# Tuning a nanobody against a haloarchaeal response regulator

The target, a response regulator (or one domain of it) from unclassified Halobacteriales: MASTDQTRVLLADDQAEIRLMLEAKFRQEGYEITAVEDGRECLDVLTDENTELPDLVILDVMMPRVDGFRALREIRETHELSIPVVMLTSRDQEEDTVRALDAGVTEYVTKPFSPRELIARLDRHL

The starting nanobody: QVQLVESGGGLVQAGGSLRLSCAASGRTSSIAVIGWFRQAPGKERDIVAAILIDIDSTYYADSVKGRFTISRDNAKNTVYLQMNSLKPEDTAVYYCNAVYDDDDTDLIGESWGQGTQVTVSS

The predicted pose of the binder on its target:
Amino acid sequence: MASTDQTRVLLADDQAEIRLMLEAKFRQEGYEITAVEDGRECLDVLTDENTELPDLVILDVMMPRVDGFRALREIRETHELSIPVVMLTSRDQEEDTVRALDAGVTEYVTKPFSPRELIARLDRHL
Amino acid sequence: QVQLVESGGGLVQAGGSLRLSCAASGRTSSIAVIGWFRQAPGKERDIVAAILIDIDSTYYADSVKGRFTISRDNAKNTVYLQMNSLKPEDTAVYYCNAVYDDDDTDLIGESWGQGTQVTVSS
């Protein structure tokens, strides 16, 4: 069981400025964060024998190569991982949010979001 | 809101140097990340370098590491990009970007500058 000082988060988002901001915010709160650019890289990290699994995954919906929905489905079905997954969505993608709930997302957060609120929501699943 | 104004672009021969400036104004105390992106014609905008202010850390894209240096002057609310050993491949419009927390809403926001052209001739 990870503590807040040792909690590992994997973030997948294709906006570099958002990745950098969340990396800074999470590190300030004592999290260990790994940030990748898309769903393929996210899955590569989750399946790499040489890395420890994260305690939580944050997925953006819209990403190149492997989008958030496909990543979530592979996490849950192909790799049978029960790691909490939080998805970041836009309000223009409400129907996709419902689809994510059906696919087994743990929680969703809309953009623009509060970093403090995001971290508080994540803590409830750790 | 944060406003960003870039300057320092221009025409330079390969191997030369340029220094870009990004002056920030407005609610600058709320900035968490500030940095530089670039966009060549027909290409997507790519990150170049950034300062993660809250943890006093820097990021560099692999393509510029060792050649470019990002720094800031807090007294002037200005961020600099020193570009050395410039290559024709560095030709692009360079944009300043800031990501900040709005203290009143606690929601993230971001601002982009208008861009400054850097052209590196062979």
């Amino acid at each position: 069981m990870a503590s807040t000082d040792q909690t590992r988060v994997l973030l997948a988002d294709d906006q570099a400025e958002i990745r950098l901001m969340l990396e800074a915010k999470f590190r300030q709160e004592g999290y260990e964060i790994t940030a990748v650019e898309d769903g393929r890289e996210c899955l590569d990290v989750l399946t790499d024998e040489n890395t420890e699994l994260p305690d939580l995954v944050i997925l953006d919906v819209m990403m190149p190569r492997v989008d958030g929905f496909r990543a979530l489905r592979e996490i849950r079905e192909t790799h049978e991982l029960s790691i909490p997954v939080v998805m970041l969505t836009s309000r223009d993608q409400e129907e996709d949010t419902v689809r994510a709930l059906d696919a087994g997302v743990t929680e969703y957060v809309t953009k623009p979001f509060s970093p403090r609120e995001l971290i508080a929501r994540l803590d409830r699943h750790l | 809101q944060v406003q960003l104004v870039e300057s320092g672009g221009g025409l330079v021969q390969a191997g030369g140097s340029l220094r870009l400036s990004c002056a920030a104004s407005g609610r600058t105390s709320s900035i968490a990340v500030i940095g530089w992106f670039r966009q060549a014609p027909g290409k997507e905008r790519d990150i170049v370098a950034a300062i993660l202010i809250d943890i006093d850390s820097t990021y560099y894209a692999d393509s510029v590491k060792g050649r470019f240096t990002i720094s800031r002057d807090n007294a002037k609310n200005t961020v600099y990009l020193q570009m050395n050993s410039l290559k024709p491949e560095d030709t692009a419009v360079y944009y300043c970007n800031a990501v900040y927390d709005d203290d009143d809403t606690d929601l993230i926001g971001e601002s982009w500058g208008q861009g400054t052209q850097v052209t590196v001739s062979s």

The site spans the target's helical stretch from Ala16 to Gln28, neighboring Gln15, and a second segment from Lys111 to Arg116. Numbering runs sequentially along each chain, not by an antibody scheme.

All structures and binding changes here are computed by a model, not measured. Each trial mutates the baseline, the best design so far.

## Trial 1

Problem: In the binder's CDR1, Val33 rests against target Leu20 and Met21. What does Val33Leu do?

Solution: Predicted affinity rises, and Val33Leu joins the baseline. Leucine touches target Glu17 and Leu20, so its longer reach probably suits this stretch of helix.

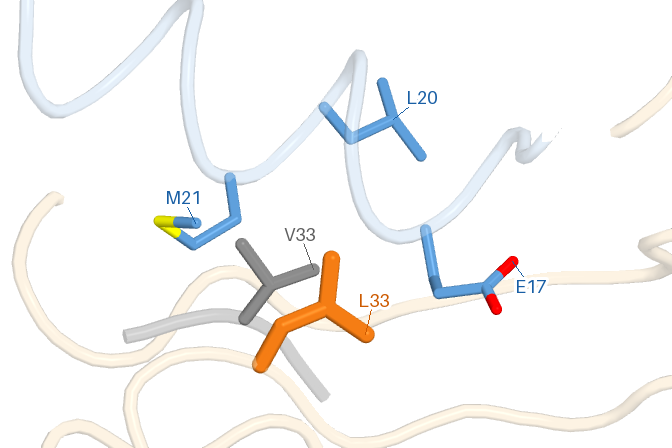
Val33Leu beside target Glu17, Leu20 and Met21, with the old side chain gray, the new one orange and target residues blue. Each close-up shows one of several predicted models, with close polar atoms joined by dashes; the text goes by what most predictions agree on, which may be fewer bonds.

## Trial 2

Problem: CDR2's Leu52 contacts target Leu20, while CDR3's Asn97 grazes target Glu17. How do Leu52Val and Asn97Lys fare?

Solution: The calculation disfavors them. Valine still meets Leu20, and lysine forms a salt bridge with Glu17, but binder Asp54 loses its bridge to target Lys25. One ion pair may simply be traded for another.

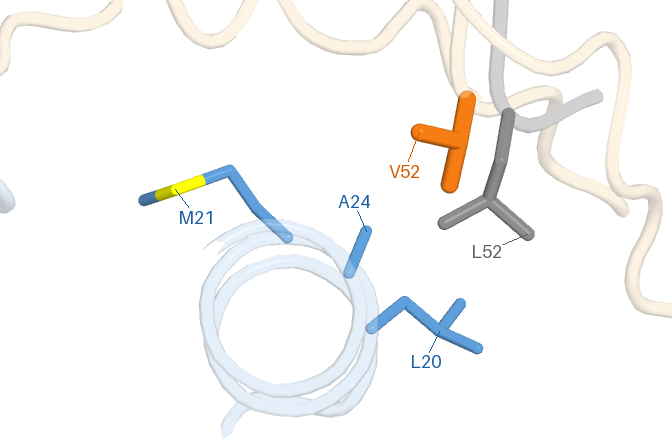
Leu52Val near target Leu20, Met21 and Ala24.

## Trial 3

Problem: In CDR2, Asp54 pairs with target Lys25 and Ile55 leans on target Gln28. What follows from Asp54Pro and Ile55Tyr?

Solution: Predicted affinity holds about level, and the baseline stays. Proline makes no lasting contact and tyrosine only brushes Gln28, suggesting that this edge contributes little.

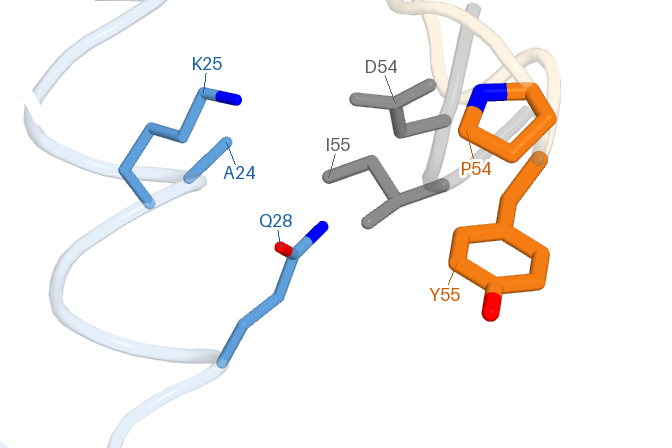
Asp54Pro and Ile55Tyr near target Ala24, Lys25 and Gln28.

## Trial 4

Problem: Binder Leu33 touches target Glu17 and Leu20, and CDR3's Asp101 bridges to target Lys25. What about Leu33Lys with Asp101Lys?

Solution: Predicted affinity falls sharply. Lys33 pairs with Glu17, but Lys101 sits near the like-charged Lys25, and the binder shifts. Repulsion and lost packing on Leu20 could both contribute.

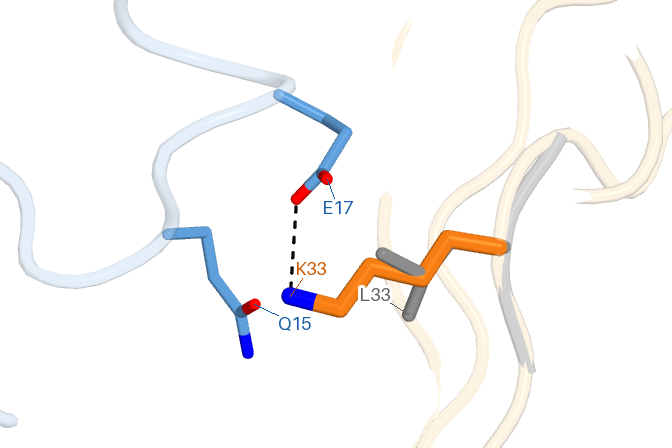
Leu33Lys near target Gln15 and Glu17, with the old binder laid over the new pose.

## Trial 5

Problem: CDR2's Tyr59 lies against target Leu20. CDR3's Glu110 hydrogen-bonds to target Gln15, close to the like-charged Glu17. How do Tyr59Ser and Glu110Leu score?

Solution: They are strongly disfavored by the calculation. Both new side chains scarcely reach the target. Losing the ring and the hydrogen bond apparently outweighs any relief from repulsion.

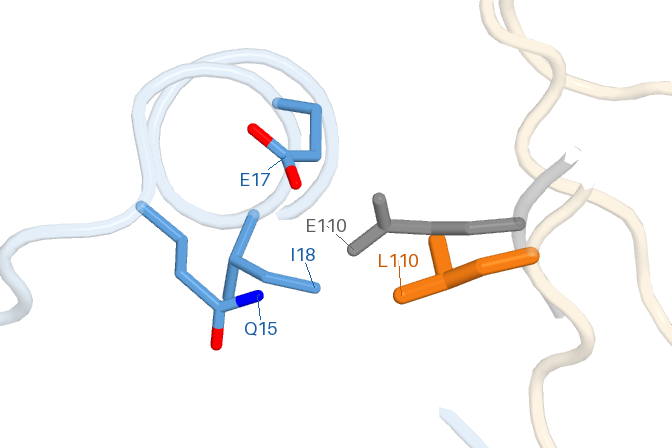
Glu110Leu near target Gln15, Glu17 and Ile18.

## Trial 6

Problem: CDR3's Ile108 nestles among target Met21, Phe113 and Pro115, with a backbone hydrogen bond to Phe113. What happens when Ile108Val accompanies Leu33Lys, at the Glu17 and Leu20 contact?

Solution: Predicted affinity falls. Valine keeps the backbone bond but stops packing against Phe113, while lysine hydrogen-bonds to target Gln15. The pose shifts again, hinting that Lys33 unsettles it.

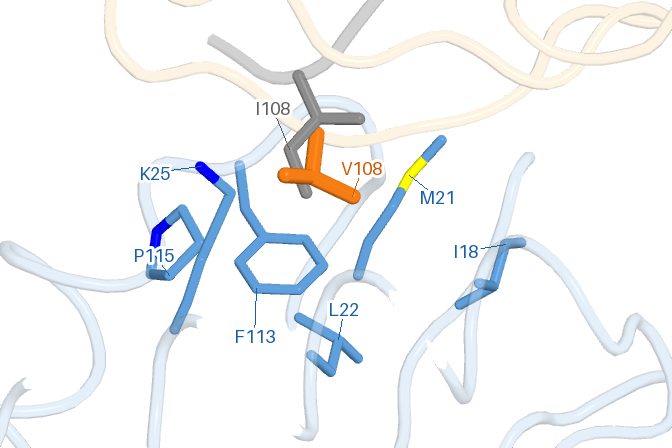
Ile108Val among target Ile18, Met21, Leu22, Lys25, Phe113 and Pro115.

## Trial 7

Problem: CDR3's Asp106 hydrogen-bonds to target Ser114 and pairs with target Arg116, while Ile108 holds target Phe113. What do Asp106Lys and Ile108Thr bring?

Solution: A steep fall in predicted affinity. Lysine moves to target Pro112 and Phe113, and threonine has no stable contact. Reversing a charge and putting a polar group in a greasy patch probably loosen the loop.

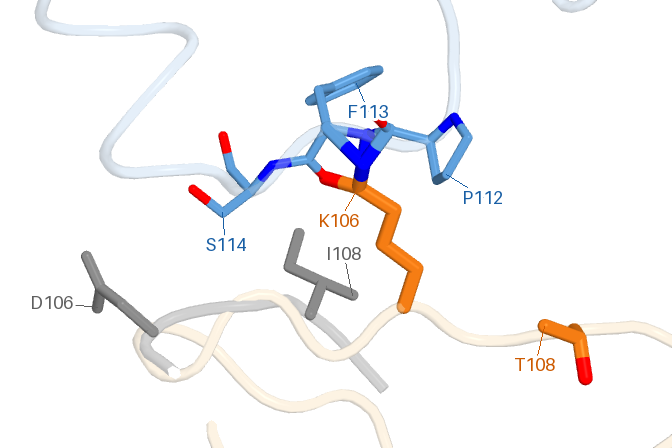
Asp106Lys and Ile108Thr near target Pro112, Phe113 and Ser114, with the old binder overlaid on the new pose.

## Trial 8

Problem: Binder Leu52 meets target Leu20, and Ile108 meets target Met21, Phe113 and Pro115. How does Leu52Val do alongside Ile108Phe?

Solution: The pair is disfavored by the calculation. Phenylalanine adds target Ile18, but valine leaves Leu20 for Ala24, and binder Asp101 loses its salt bridge. Leu52Val has now appeared in two setbacks and may be the liability.

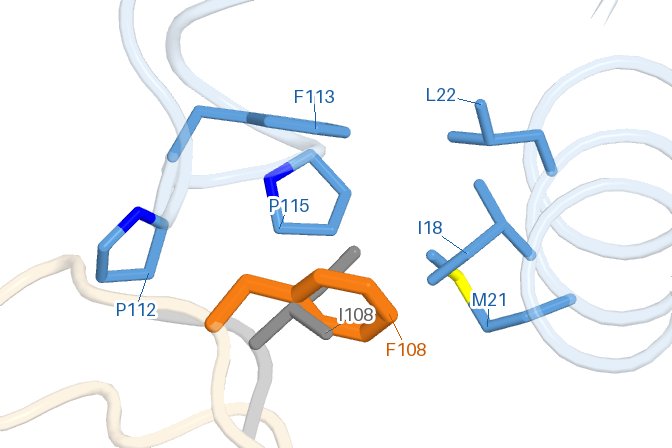
Ile108Phe among target Ile18, Met21, Leu22, Pro112, Phe113 and Pro115.

## Trial 9

Problem: With binder Leu33 on target Glu17 and Leu20, and Ile108 on target Phe113, what comes of Leu33Pro and Ile108Val?

Solution: Predicted affinity drops sharply, and the model cannot place the binder reliably. No contacts are available to explain this, though proline might distort the backbone.

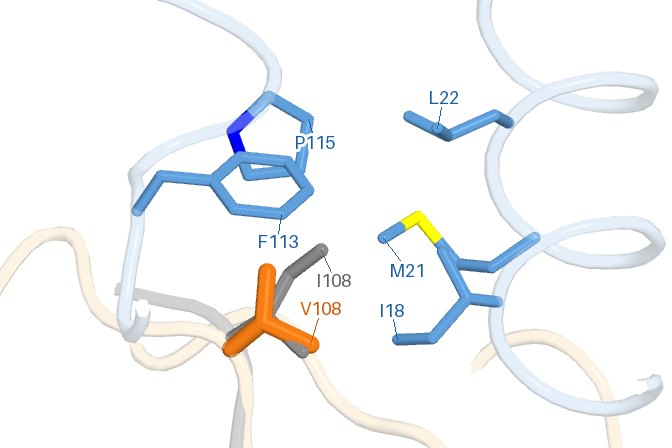
Ile108Val with target Ile18, Met21, Leu22, Phe113 and Pro115.

## Trial 10

Problem: In CDR3, Asp106 engages target Ser114 and Arg116, and Leu107 lies along target Pro112, Phe113 and Ser114. What do Asp106Tyr and Leu107Val change?

Solution: Predicted affinity falls. The pose shifts, with tyrosine reaching target Met21 and Pro115 and bonding to Phe113's backbone, while valine keeps only Pro112. The loop seems to slip out of register.

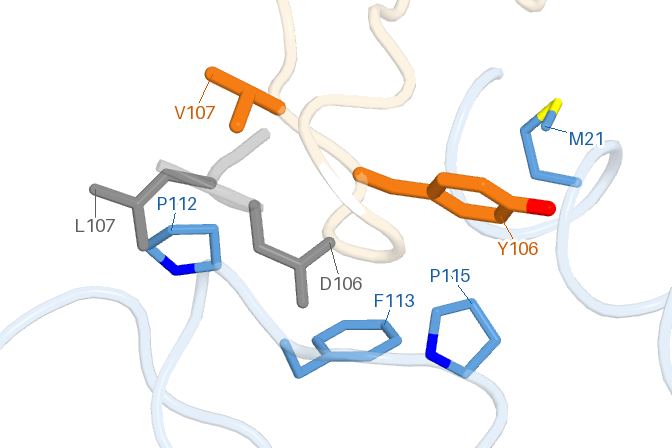
Asp106Tyr and Leu107Val near target Met21, Pro112, Phe113 and Pro115, with the old binder laid over the new pose.

## Trial 11

Problem: Binder Leu33 contacts target Glu17 and Leu20, and Asp106 pairs with target Arg116. How are Leu33Ile and Asp106Asn received?

Solution: The calculation strongly disfavors them and finds no trustworthy pose. Asparagine cannot form a salt bridge and isoleucine branches nearer the backbone, but the cause remains unclear.

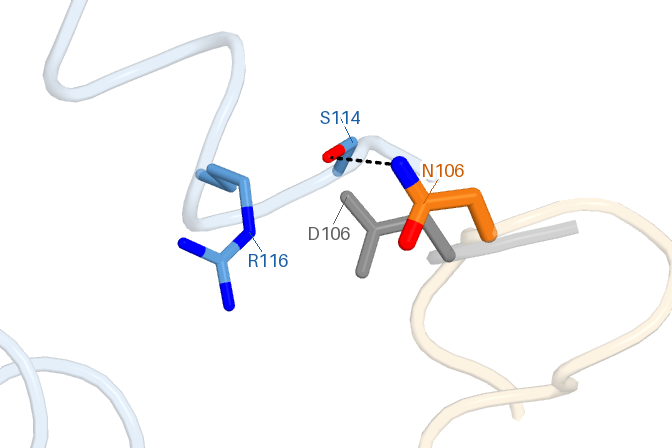
Asp106Asn with target Ser114 and Arg116.

## Trial 12

Problem: In CDR3, Asn97 skims target Glu17, and Val99 sits against Glu17 and Met21. What is the effect of Asn97Arg and Val99Tyr?

Solution: Predicted affinity falls. Arginine finds no regular partner, and tyrosine touches the same residues as valine. The added bulk may drive the accompanying shift in pose, which breaks binder Asp106's hydrogen bonds to target Ser114.

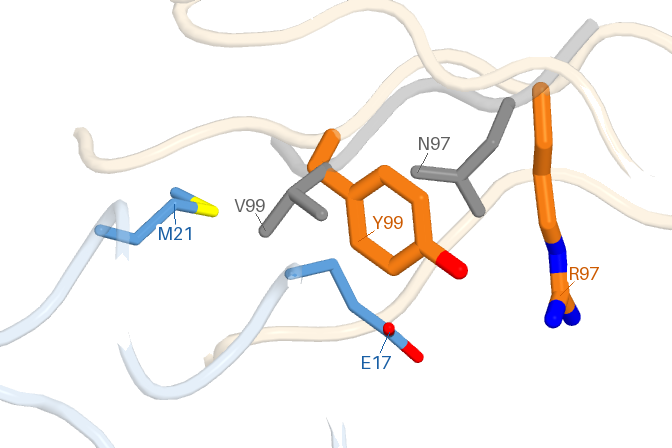
Asn97Arg and Val99Tyr near target Glu17 and Met21.

## Trial 13

Problem: Binder Tyr59 covers target Leu20, and Glu110 bonds to target Gln15. Where do Tyr59His and Glu110Leu lead?

Solution: They are disfavored by the calculation, though less than the pair in trial 5. Leu110 again loses the hydrogen bond, but histidine stays on Leu20. Only position 59 differs between these designs, suggesting that a ring helps there.

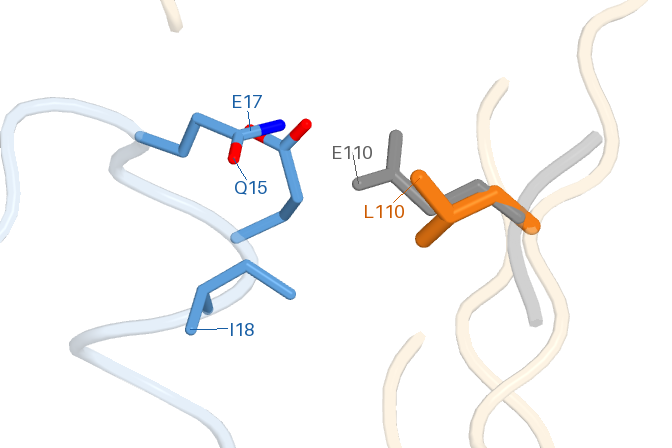
Glu110Leu beside target Gln15, Glu17 and Ile18.

## Trial 14

Problem: Binder Leu107 spans target Pro112 to Ser114, and Ile108 touches target Met21, Phe113 and Pro115. What about Leu107Ile with Ile108Trp?

Solution: Predicted affinity falls. Tryptophan adds target Ile18 and Leu22, but isoleucine keeps only Pro112, as valine did. Branching near the backbone may suit position 107 poorly, or tryptophan may be too large.

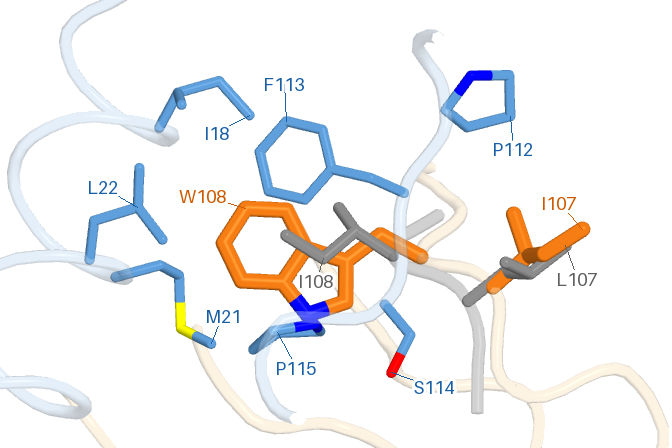
Leu107Ile and Ile108Trp among target Ile18, Met21, Leu22 and Pro112 through Pro115.

## Trial 15

Problem: CDR2's Ser57 has no consistent target contact, while Ile108 occupies the target's Met21, Phe113 and Pro115 patch. How do Ser57Gly and Ile108Tyr fare?

Solution: The calculation favors them, and both enter the baseline. Tyrosine keeps the backbone bond and adds target Ile18 and Pro112, plausibly filling the patch better. Glycine touches nothing but could help indirectly, as nearby Asp54 gains a hydrogen bond to target Gln28.

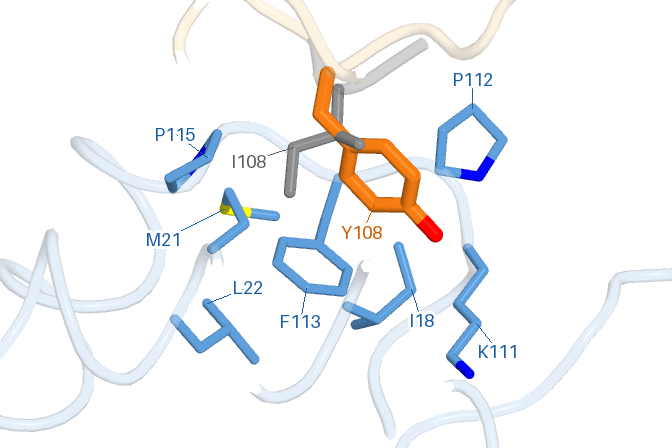
Ile108Tyr among target Ile18, Met21, Leu22, Lys111, Pro112, Phe113 and Pro115.

## Trial 16

Problem: CDR1's Ala32 just reaches target Lys25, which pairs with CDR3's Asp101. What do Ala32Met and Asp101Ile do?

Solution: Predicted affinity rises, and both are carried forward. Methionine lies against target Met21 and Lys25, and isoleucine meets target Pro115. Together, these nonpolar contacts appear to be worth more than the lost salt bridge.

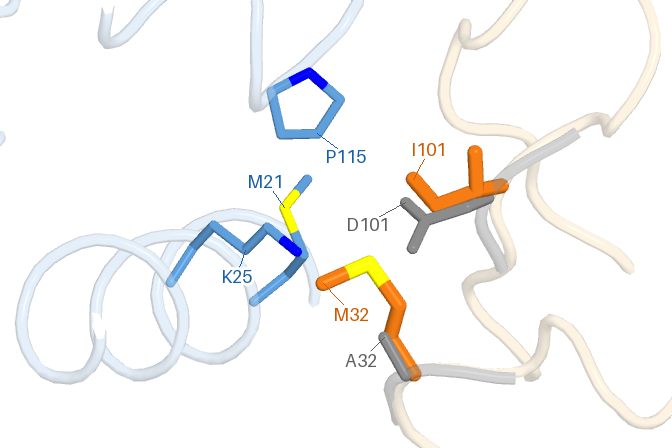
Ala32Met and Asp101Ile near target Met21, Lys25 and Pro115.

## Trial 17

Problem: Binder Leu33 now touches target Glu17, Leu20 and Met21. What does Leu33Tyr make of this spot?

Solution: Predicted affinity is essentially unchanged, so leucine stays. Tyrosine meets the same residues, suggesting room for a ring but no extra benefit.

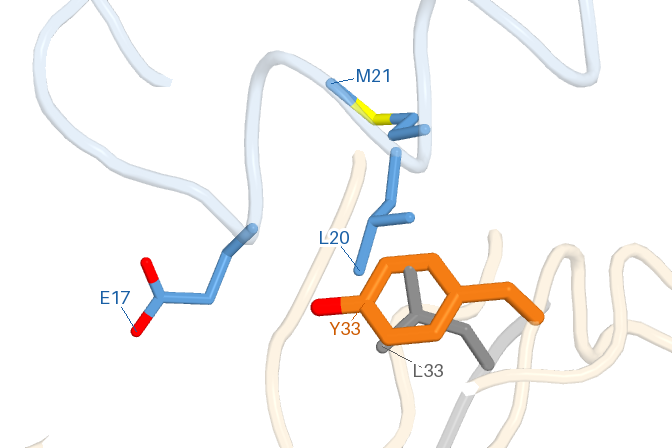
Leu33Tyr beside target Glu17, Leu20 and Met21.

## What this target wants

The best design comes from trial 16 and carries Ala32Met, Val33Leu, Ser57Gly, Asp101Ile and Ile108Tyr. Its modelled interface is confident, and its predicted affinity is far above that of the starting nanobody.

The final sequence: QVQLVESGGGLVQAGGSLRLSCAASGRTSSIMLIGWFRQAPGKERDIVAAILIDIDGTYYADSVKGRFTISRDNAKNTVYLQMNSLKPEDTAVYYCNAVYIDDDTDLYGESWGQGTQVTVSS

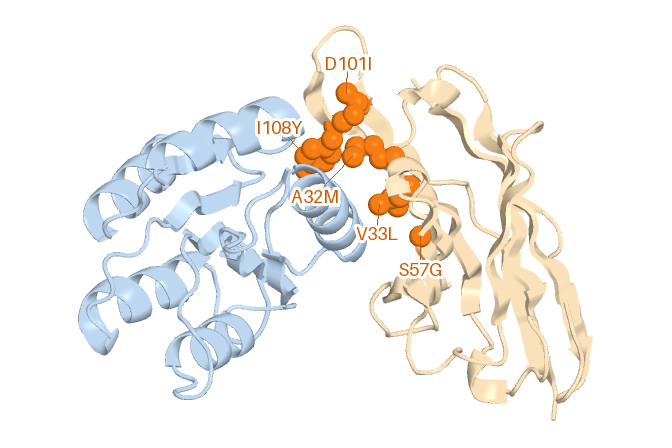
The final complex, with the target pale blue, the binder pale orange and the mutated side chains as orange spheres.

The predictions favor nonpolar cover over target Leu20 and Met21: leucine or tyrosine at binder position 33, leucine at 52, tyrosine at 59 and a compact valine at 99. Met32 and Ile101, favored as a pair, extend that cover to target Lys25 and Pro115.

Along the target's Pro112 to Arg116 segment, they favor an acidic Asp106 facing Ser114 and Arg116, leucine at 107, and tyrosine at 108 with its backbone bonded to Phe113. Binder Glu110 seems worth keeping for target Gln15, whereas the salt bridges to Lys25 look expendable.

The calculation disfavors designs that add positive charge at binder positions 33, 97, 101 or 106, shrink 52, 59 or 108, or put valine or isoleucine at 107. Those mutations were all tested in pairs, so blame for any single one remains an inference.